# Editing a minibinder against a LytTR family regulator

The target is a LytTR family transcriptional regulator from Chitinophagaceae, possibly a single domain of it. The binder is an 89-residue miniprotein. All structures and binding effects here are computed, not measured.

Target sequence: MFTANQHFFAMSDIKKTYLFIKSDYKLIKINLSEVLYLSGLKDYTQIYLKGKASPLTTLQNLKEFETKLPKDDFVRVHRSYIVAMEQVDYISRNEITIGTNHIPIGNSFRAGLDEVIQKNS

Starting design: DNFSDEEIVEAIIAAAIGNKAALGLNEEKPRITLIYIDENGKEKTITIPLSKEMIKYALKRLEEMKKNGSKYYKPISKEEEEIIRELAQ

Modelled complex:
């Protein structure tokens, strides 16, 4: 049945590949490889997924996601946006392109973005 | 689609932090309701009964995170931690 002691010591050091997000009285599992970007609207976050026209919406703010998502894989580029770096097609001076979506880069977020790009260059 | 034991434990932790209602604390047996997105993009719902063994392991996991400062988890509040301990009774 459940053999807890031997399996779970390794989990604390493993990079997450999924998250559970809050939805009413339920939790939705999302695979992080399917996430394009996240958009903040007041107290809500919209999560845009590959192949889905409509985002998932959750009553959690963008700052909560910034702390939960793997660092350097998901970068906050604007007060209202977190992008999945593996999904980025093109970065211009003022915006990031993911598919047909154009996401602005906030001035105060540029240094953090540049740091991640430099690490991966 | 089935969830692994590791995924269930992570869901318990997530519920304790931000969605206590998902745990059914007032019911005879605790349970958790999870949604996954299947291969066709459809949302599917499953309700999984929680054993005391799973809950105790989630508590051990939380204490490990607290002591070791895991870079992938933030510390939870004392109130959140106490909720999970109540589930293990």
């Amino acid at each position: 049945m459940f053999t807890a002691n031997q399996h779970f010591f390794a989990m604390s050091d493993i990079k997450k590949t999924y998250l559970f997000i809050k939805s009413d009285y339920k939790l939705i599992k999302i695979n992080l490889s399917e996430v394009l970007y996240l958009s903040g609207l007041k107290d809500y976050t919209q999560i845009y997924l590959k192949g889905k026209a409509s985002p998932l919406t959750t009553l959690q703010n963008l700052k909560e996601f910034e702390t939960k998502l793997p660092k350097d894989d998901f970068v906050r580029v604007h007060r209202s946006y977190i992008v999945a770096m593996e999904q980025v097609d093109y970065i211009s001076r003022n915006e990031i392109t993911i598919g047909t979506n154009h996401i602005p880069i906030g001035n105060s977020f540029r240094a953090g973005l540049d740091e991640v790009i430099q690490k991966n260059s | 689609d089935n969830f692994s034991d590791e995924e269930i434990v992570e869901a318990i932790i997530a519920a304790a932090i931000g969605n206590k209602a998902a745990l059914g604390l007032n019911e005879e047996k605790p349970r958790i309701t999870l949604i996954y997105i299947d291969e066709n993009g459809k949302e599917k719902t499953i309700t999984i009964p929680l054993s005391k063994e799973m809950i105790k392991y989630a508590l051990k996991r939380l204490e490990e995170m607290k002591k070791n400062g895991s870079k992938y988890y933030k510390p939870i509040s004392k109130e959140e931690e106490e909720i999970i301990r109540e589930l293990a009774q």

The binder's first strand pairs with a target strand, with Thr33 and Ile35 making backbone hydrogen bonds to target Leu27 and Lys29. Binder Phe3, Ala11 and Leu34 gather around target Phe20. From the first helix, Glu7 and Glu10 form salt bridges with target Lys29 and Lys16, while loop residue Asn19 hydrogen-bonds to the target's backbone. The second helix lies against target Phe2, Phe8 and Met11.

Each variant edits the best design so far, called the parent, and is compared with it.

## 1. Phe3Tyr + Glu53Pro

Computed binding goes down sharply, and the variant cannot be placed reliably on the target. In the parent, loop residue Phe3 rests against target Phe20 and Lys29, and Glu53 in the second helix touches target Phe2. Tyrosine adds a polar hydroxyl, and proline can disrupt a helix, so either could be responsible. Neither edit is kept.

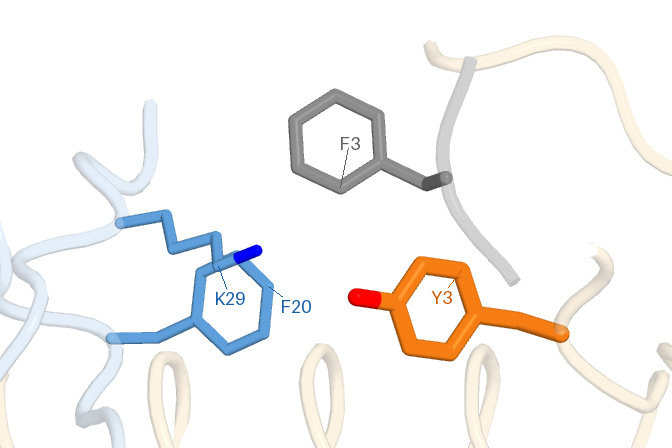
Phe3Tyr laid onto the parent's pose near target Phe20 and Lys29, with the old side chain gray, the new one orange and target residues blue. The close-ups each come from a single predicted structure, whose polar contacts are dashed; the discussion ignores those that don't recur across predictions.

## 2. Ile35Val

Computed binding goes up, and this variant becomes the parent. Like isoleucine, valine in the first strand touches target Lys26 and Ile28 and makes backbone hydrogen bonds with target Leu27 and Lys29. The unchanged contacts do not explain the gain. Both residues are β-branched and suit a strand, and the smaller one may simply fit more easily.

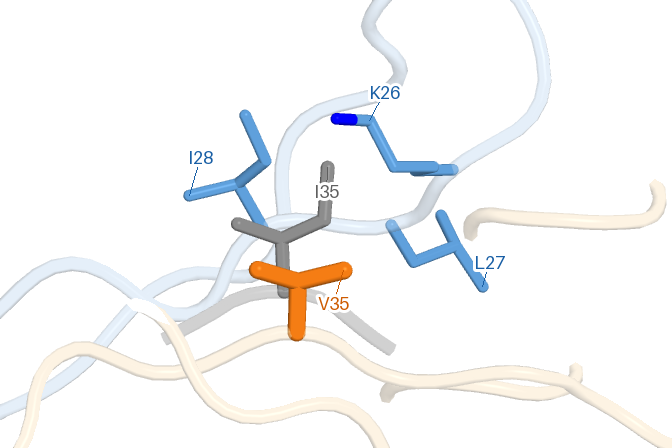
Ile35Val beside target Lys26, Leu27 and Ile28.

## 3. Asn19Tyr

This edit brings a large drop in computed binding and is discarded. Asn19 only grazes target Lys22 in this parent, though it bonded to the target's backbone in the starting design. With tyrosine, no dependable pose emerges. The loop may need asparagine's particular size and hydrogen-bonding pattern.

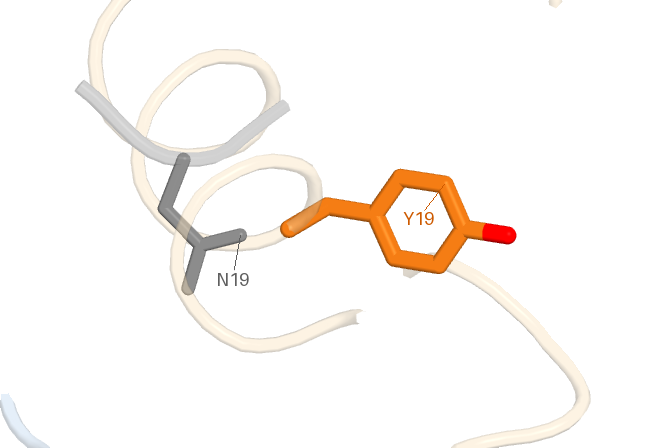
Asn19Tyr laid onto the parent's pose, with no target residue near enough to be drawn.

## 4. Tyr57Phe

Computed binding stays about level, so the parent is retained. Tyr57, in the second helix, lies against target Phe2 and Phe8 and hydrogen-bonds to the latter's backbone. Phenylalanine lacks the hydroxyl and touches target Asn5 instead, while binder Glu64 loses contact with target Phe9. The tyrosine's hydrogen bond appears dispensable in this design.

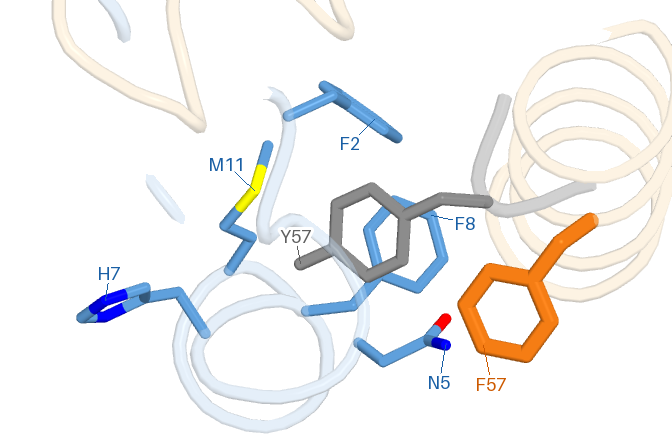
Tyr57Phe among target Phe2, Asn5 and Phe8.

## 5. Arg61Glu + Ile84Leu

Together these edits raise computed binding, and both are carried forward. In the second helix, Arg61 only brushed target Met11, whereas Glu61 lies against target Phe8. Position 84, in the third helix, has no lasting target contact before or after.

The pose shifts. Binder Glu10 gains a hydrogen bond to target Tyr18, and Tyr72 meets target Lys16. Binder Glu6, Ile32 and Glu64 lose their contacts with target Met11, Leu27 and Phe9, respectively. Swapping a positive charge for a negative one may suit this lysine-rich target, but the credit cannot be divided between the edits.

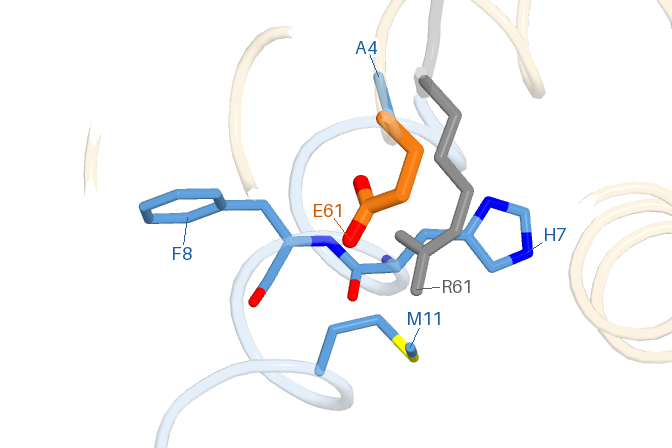
Arg61Glu near target Phe8 and Met11, with the old binder laid onto the new pose.

## 6. Glu43Leu

Computed binding falls steeply, and the edit is dropped. Glu43, in the second strand, sits against target Lys52, while the leucine variant has no well-defined position on the target. An acidic side chain probably complements that lysine in a way a hydrocarbon cannot.

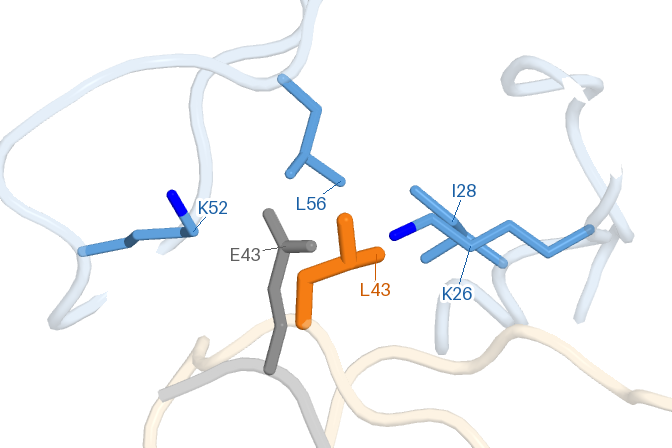
Glu43Leu laid onto the parent's pose near target Lys26, Ile28 and Lys52.

## 7. Asn19Asp

The result is a large loss of computed binding, so the parent stands. Asn19 now touches target Lys22 and Leu27 and hydrogen-bonds to the backbone of target Asp24 and Lys26. With aspartate, the placement becomes uncertain. Aspartate is nearly the same size but has no side-chain hydrogen-bond donor, which suggests that the amide itself matters.

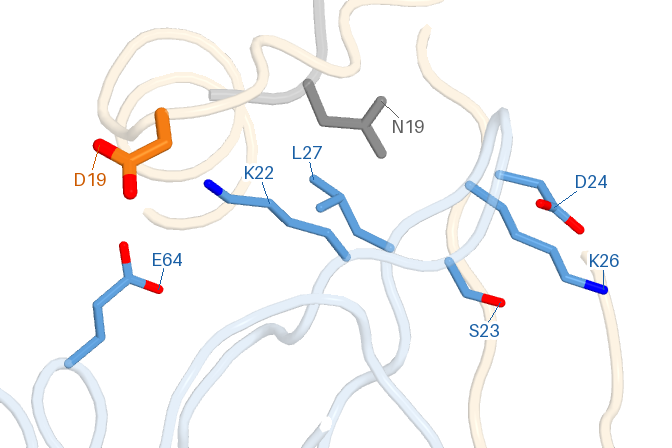
Asn19Asp laid onto the parent's pose near target Lys22, Asp24 and Lys26.

## 8. Leu34Pro + Tyr57Phe

Computed binding goes far down, no trustworthy pose remains, and both edits are discarded. In the parent, Leu34 touches target Leu27, and Tyr57 touches target Ala4. Proline is the likelier cause: it lacks a backbone NH and would distort the strand that pairs with the target, whereas Tyr57Phe alone was neutral. That result came from an earlier parent, however, and the proline is not isolated.

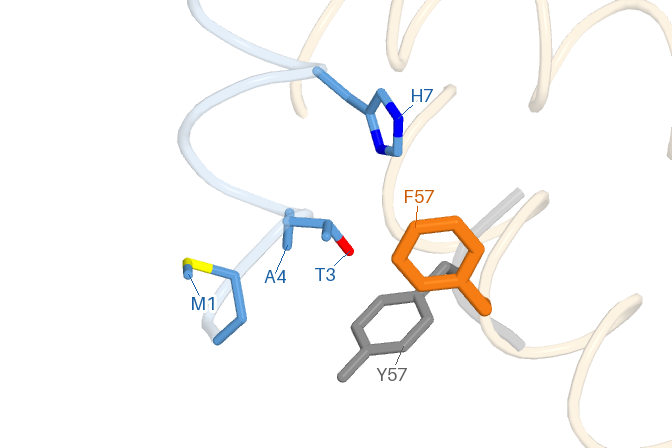
Tyr57Phe laid onto the parent's pose near target Thr3, Ala4 and His7.

## 9. Ala14Gly

Computed binding drops heavily, and alanine stays. From the first helix, Ala14 makes only glancing contact with target Phe20 and Leu27, yet the glycine variant fails to dock convincingly. Glycine tends to destabilize helices, and it removes the nonpolar side chain facing this hydrophobic patch. Either effect could contribute.

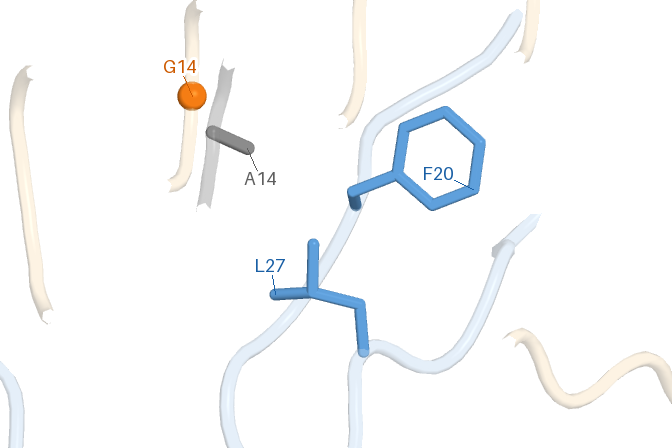
Ala14Gly opposite target Phe20 and Leu27.

## 10. Ile37Lys + Asn68Ala

The pair sends computed binding sharply down and is set aside. Ile37, in the first strand, lightly touches target Ile28, Lys29, Leu49 and Lys52, while Asn68 in the second helix has no persistent target contact. The variant's pose is unreliable. A positive charge among hydrophobic residues and lysines is the more obvious suspect, though this variant cannot separate the edits.

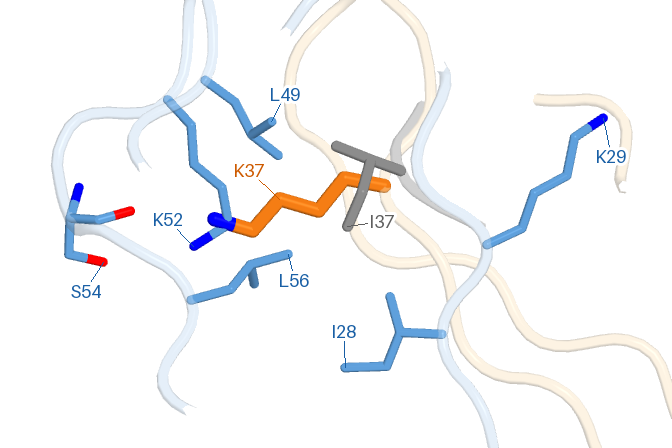
Ile37Lys laid onto the parent's pose near target Ile28, Lys29, Leu49 and Lys52.

## 11. Thr33Ile

Computed binding is much lower, and the parent is unchanged. Thr33 touches target Lys26 and pairs through its backbone with target Leu27. Isoleucine is also β-branched and could in principle make the same backbone bond, but it yields no credible pose. Its extra bulk or missing hydroxyl may be unwelcome at this end of the strand.

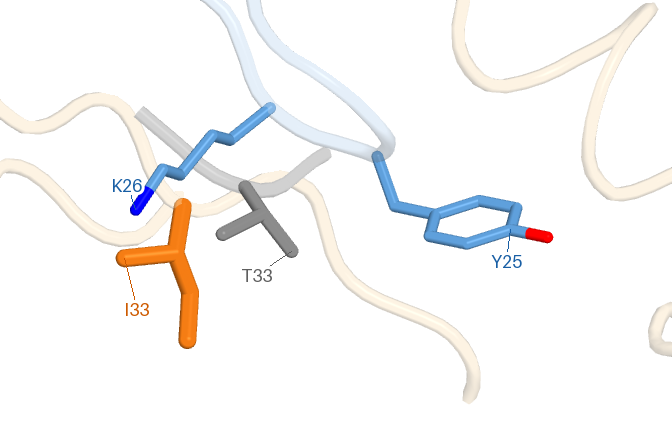
Thr33Ile laid onto the parent's pose beside target Tyr25 and Lys26.

## 12. Val35Ile

Restoring the original residue lowers computed binding by a large margin, so valine stays. Isoleucine keeps the contacts with target Lys26 and Ile28 and the backbone bonds to target Leu27 and Lys29. Elsewhere, binder Tyr72 loses target Lys16. These contacts hardly account for the size of the drop, but its direction agrees with variant 2: valine is favored in both backgrounds.

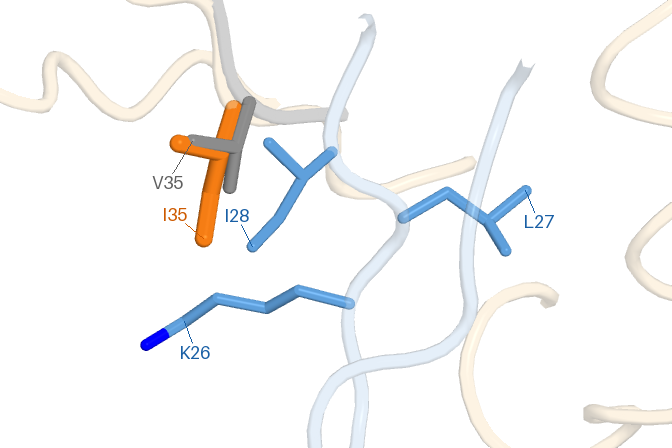
Val35Ile beside target Lys26, Leu27 and Ile28.

## 13. Phe3Tyr

On its own, this edit takes computed binding steeply down and is rejected. Phe3 sits against target Phe20 and Lys29, and with tyrosine the complex is no longer placed with confidence. The site seems to favor a plain aromatic ring, perhaps because a hydroxyl finds neither room nor a partner. This edit could have been enough to cause the loss in variant 1.

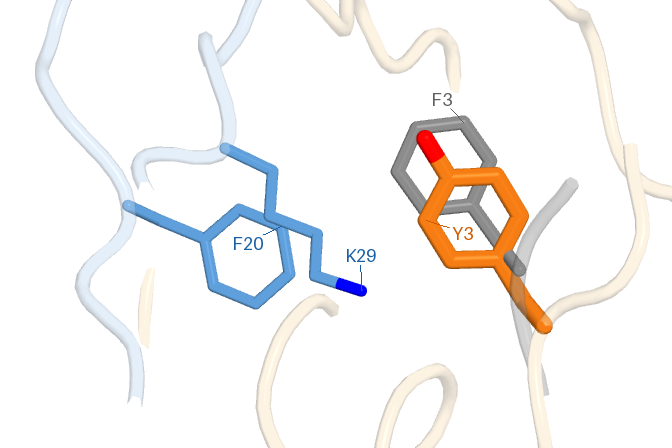
Phe3Tyr next to target Phe20 and Lys29.

## 14. Asn19Glu

Computed binding goes down a long way, and asparagine is retained. The parent's Asn19 touches target Lys22 and Leu27 and bonds to the backbone of target Asp24 and Lys26. Glutamate gives no settled pose, despite the nearby lysines. Tyrosine, aspartate and glutamate all lack asparagine's short, neutral amide, which may be what this stretch of target backbone requires.

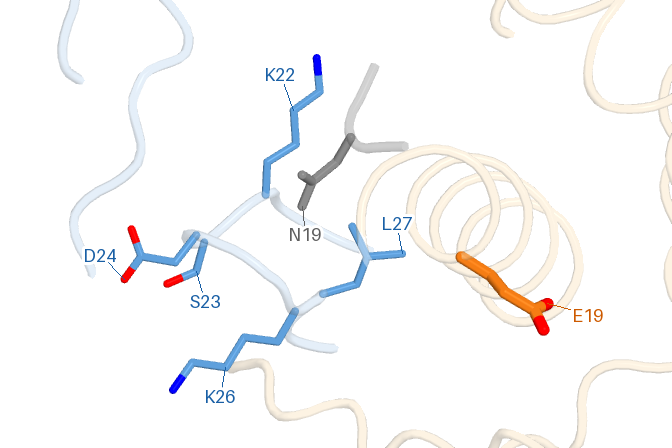
Asn19Glu laid onto the parent's pose near target Lys22, Asp24 and Lys26.

## 15. Phe3Met + Glu61Lys

Computed binding plunges, leaving the pose in doubt, and neither edit survives. Methionine replaces the rigid ring that met target Phe20 and Lys29 with a flexible chain. Lysine reverses the charge at position 61, where glutamate touched target Phe8. A preference for phenylalanine at 3 or against positive charge at 61 would each fit earlier variants, so the cause remains open.

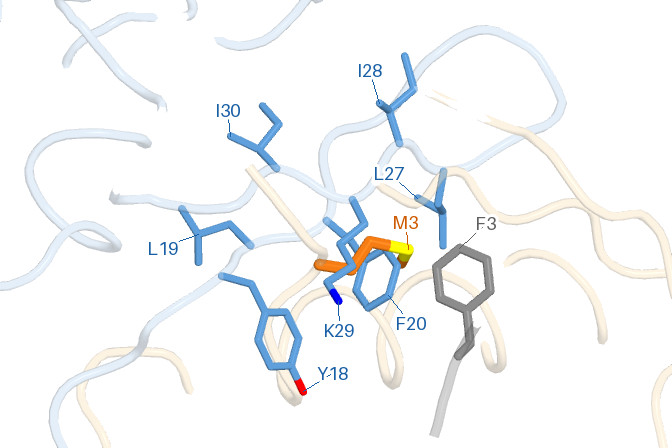
Phe3Met laid onto the parent's pose near target Tyr18, Phe20 and Lys29.

## 16. Ala14Leu

With leucine, computed binding goes up, making this the new parent. Where alanine only skimmed target Phe20 and Leu27, leucine nestles against target Phe9 and Phe20. Binder Glu10, Ile13 and Ile37 also gain contacts with target Phe8, Phe9 and Ile28, respectively. In exchange, binder Ala22 and Thr33 lose target Lys26, and Thr33 loses its backbone bond to target Leu27.

The progression from glycine through alanine to leucine suggests an underfilled hydrophobic space, which suits a larger, helix-friendly side chain.

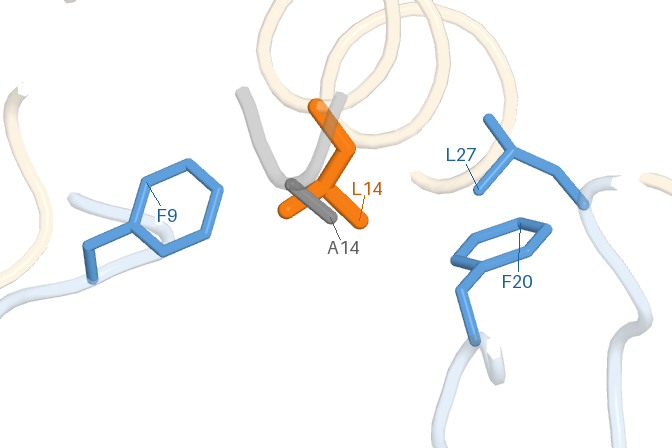
Ala14Leu among target Phe9, Phe20 and Leu27.

## 17. Ile37Lys

A large fall in computed binding rules this edit out. Ile37 now rests against target Ile28 and Lys52, whereas the lysine variant cannot be positioned reliably. Lysine probably fits the nonpolar surface poorly and is repelled by target Lys52. Since it suffices here, the loss in variant 10 need not have involved Asn68Ala.

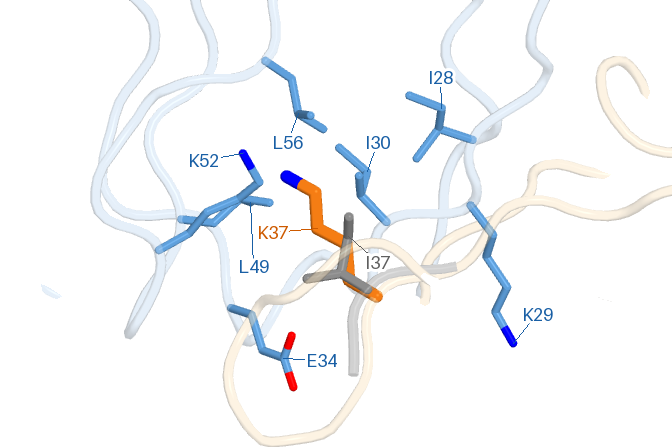
Ile37Lys laid onto the parent's pose near target Ile28, Leu49 and Lys52.

## 18. Ile37Phe

Computed binding goes down sharply, and isoleucine is kept. Phenylalanine retains target Ile28 and Lys52 and also reaches target Ile30, Leu49 and Leu56, while binder Ala22 regains target Lys26.

Elsewhere, binder Gly18 loses its backbone hydrogen bond to target Lys22, Leu34 leaves target Phe20, and Glu43 loses its salt bridge with target Lys52. Binder Lys74 also comes close to the like-charged target Lys22. The ring appears to win local contact at the expense of the wider fit. Taken with the lysine result, this points to a compact, nonpolar side chain at 37.

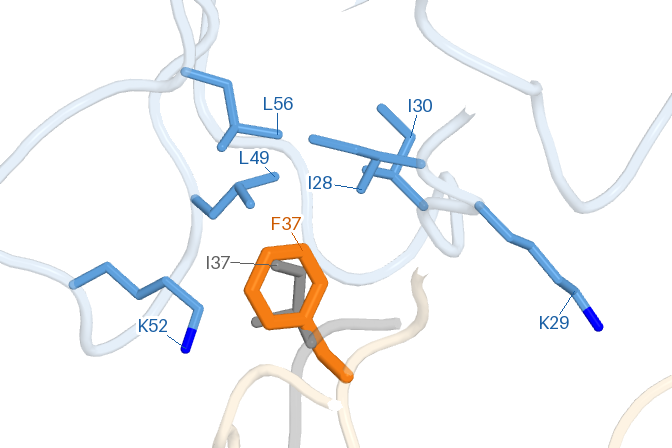
Ile37Phe among target Ile28, Ile30, Leu49, Lys52 and Leu56.

## The final design

The best design is variant 16, carrying Ala14Leu + Ile35Val + Arg61Glu + Ile84Leu. Its computed binding is far above that of the start, and its interface is predicted with confidence.

Final sequence: DNFSDEEIVEAIILAAIGNKAALGLNEEKPRITLVYIDENGKEKTITIPLSKEMIKYALKELEEMKKNGSKYYKPISKEEEEILRELAQ

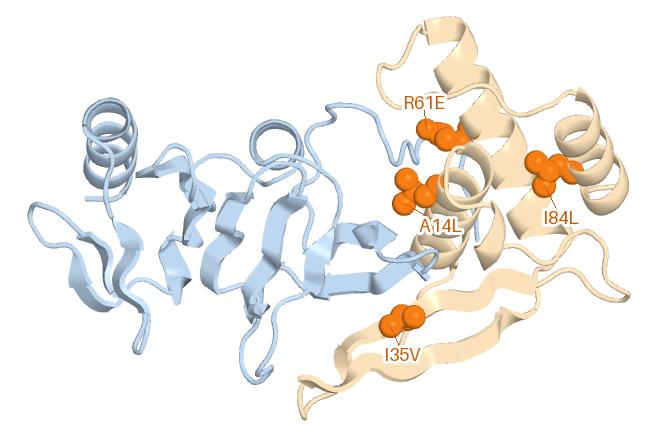
The whole final complex, with the target pale blue, the binder pale orange and side chains that differ from the start as orange spheres.

## What this target wants from a binder

The predictions favor nonpolar cover for target Phe20, supplied by binder Phe3, Ala11, Leu14 and Leu34. Phenylalanine is preferred at 3, and leucine at 14, where it also reaches target Phe9. Binder Val9, Ile13, Met54, Tyr57 and Met65 extend the contact across target Phe2, Phe8 and Phe9.

They also favor an intact pairing strand with modest side chains: threonine at 33, isoleucine at 37, and valine at 35, whose backbone bonds to target Leu27 and Lys29. At 19, asparagine is favored over every replacement tried, probably for its hydrogen bonds to the target's backbone.

Acidic residues meet the target's lysines in the modelled complex. Binder Glu7 pairs with target Lys29, Glu10 with target Lys16, and Glu43 with target Lys26 and Lys52, though only Glu43 was tested. Glu61 and Leu84 are supported only as a pair.

The predictions argue against tyrosine at 3, glycine at 14, an acid or tyrosine at 19, isoleucine at 33 or 35, lysine or phenylalanine at 37, leucine at 43 and, less certainly, proline in the pairing strand. Extra bulk is favored where it fills a gap, as at 14, and disfavored where it disturbs the surrounding contacts, as at 37.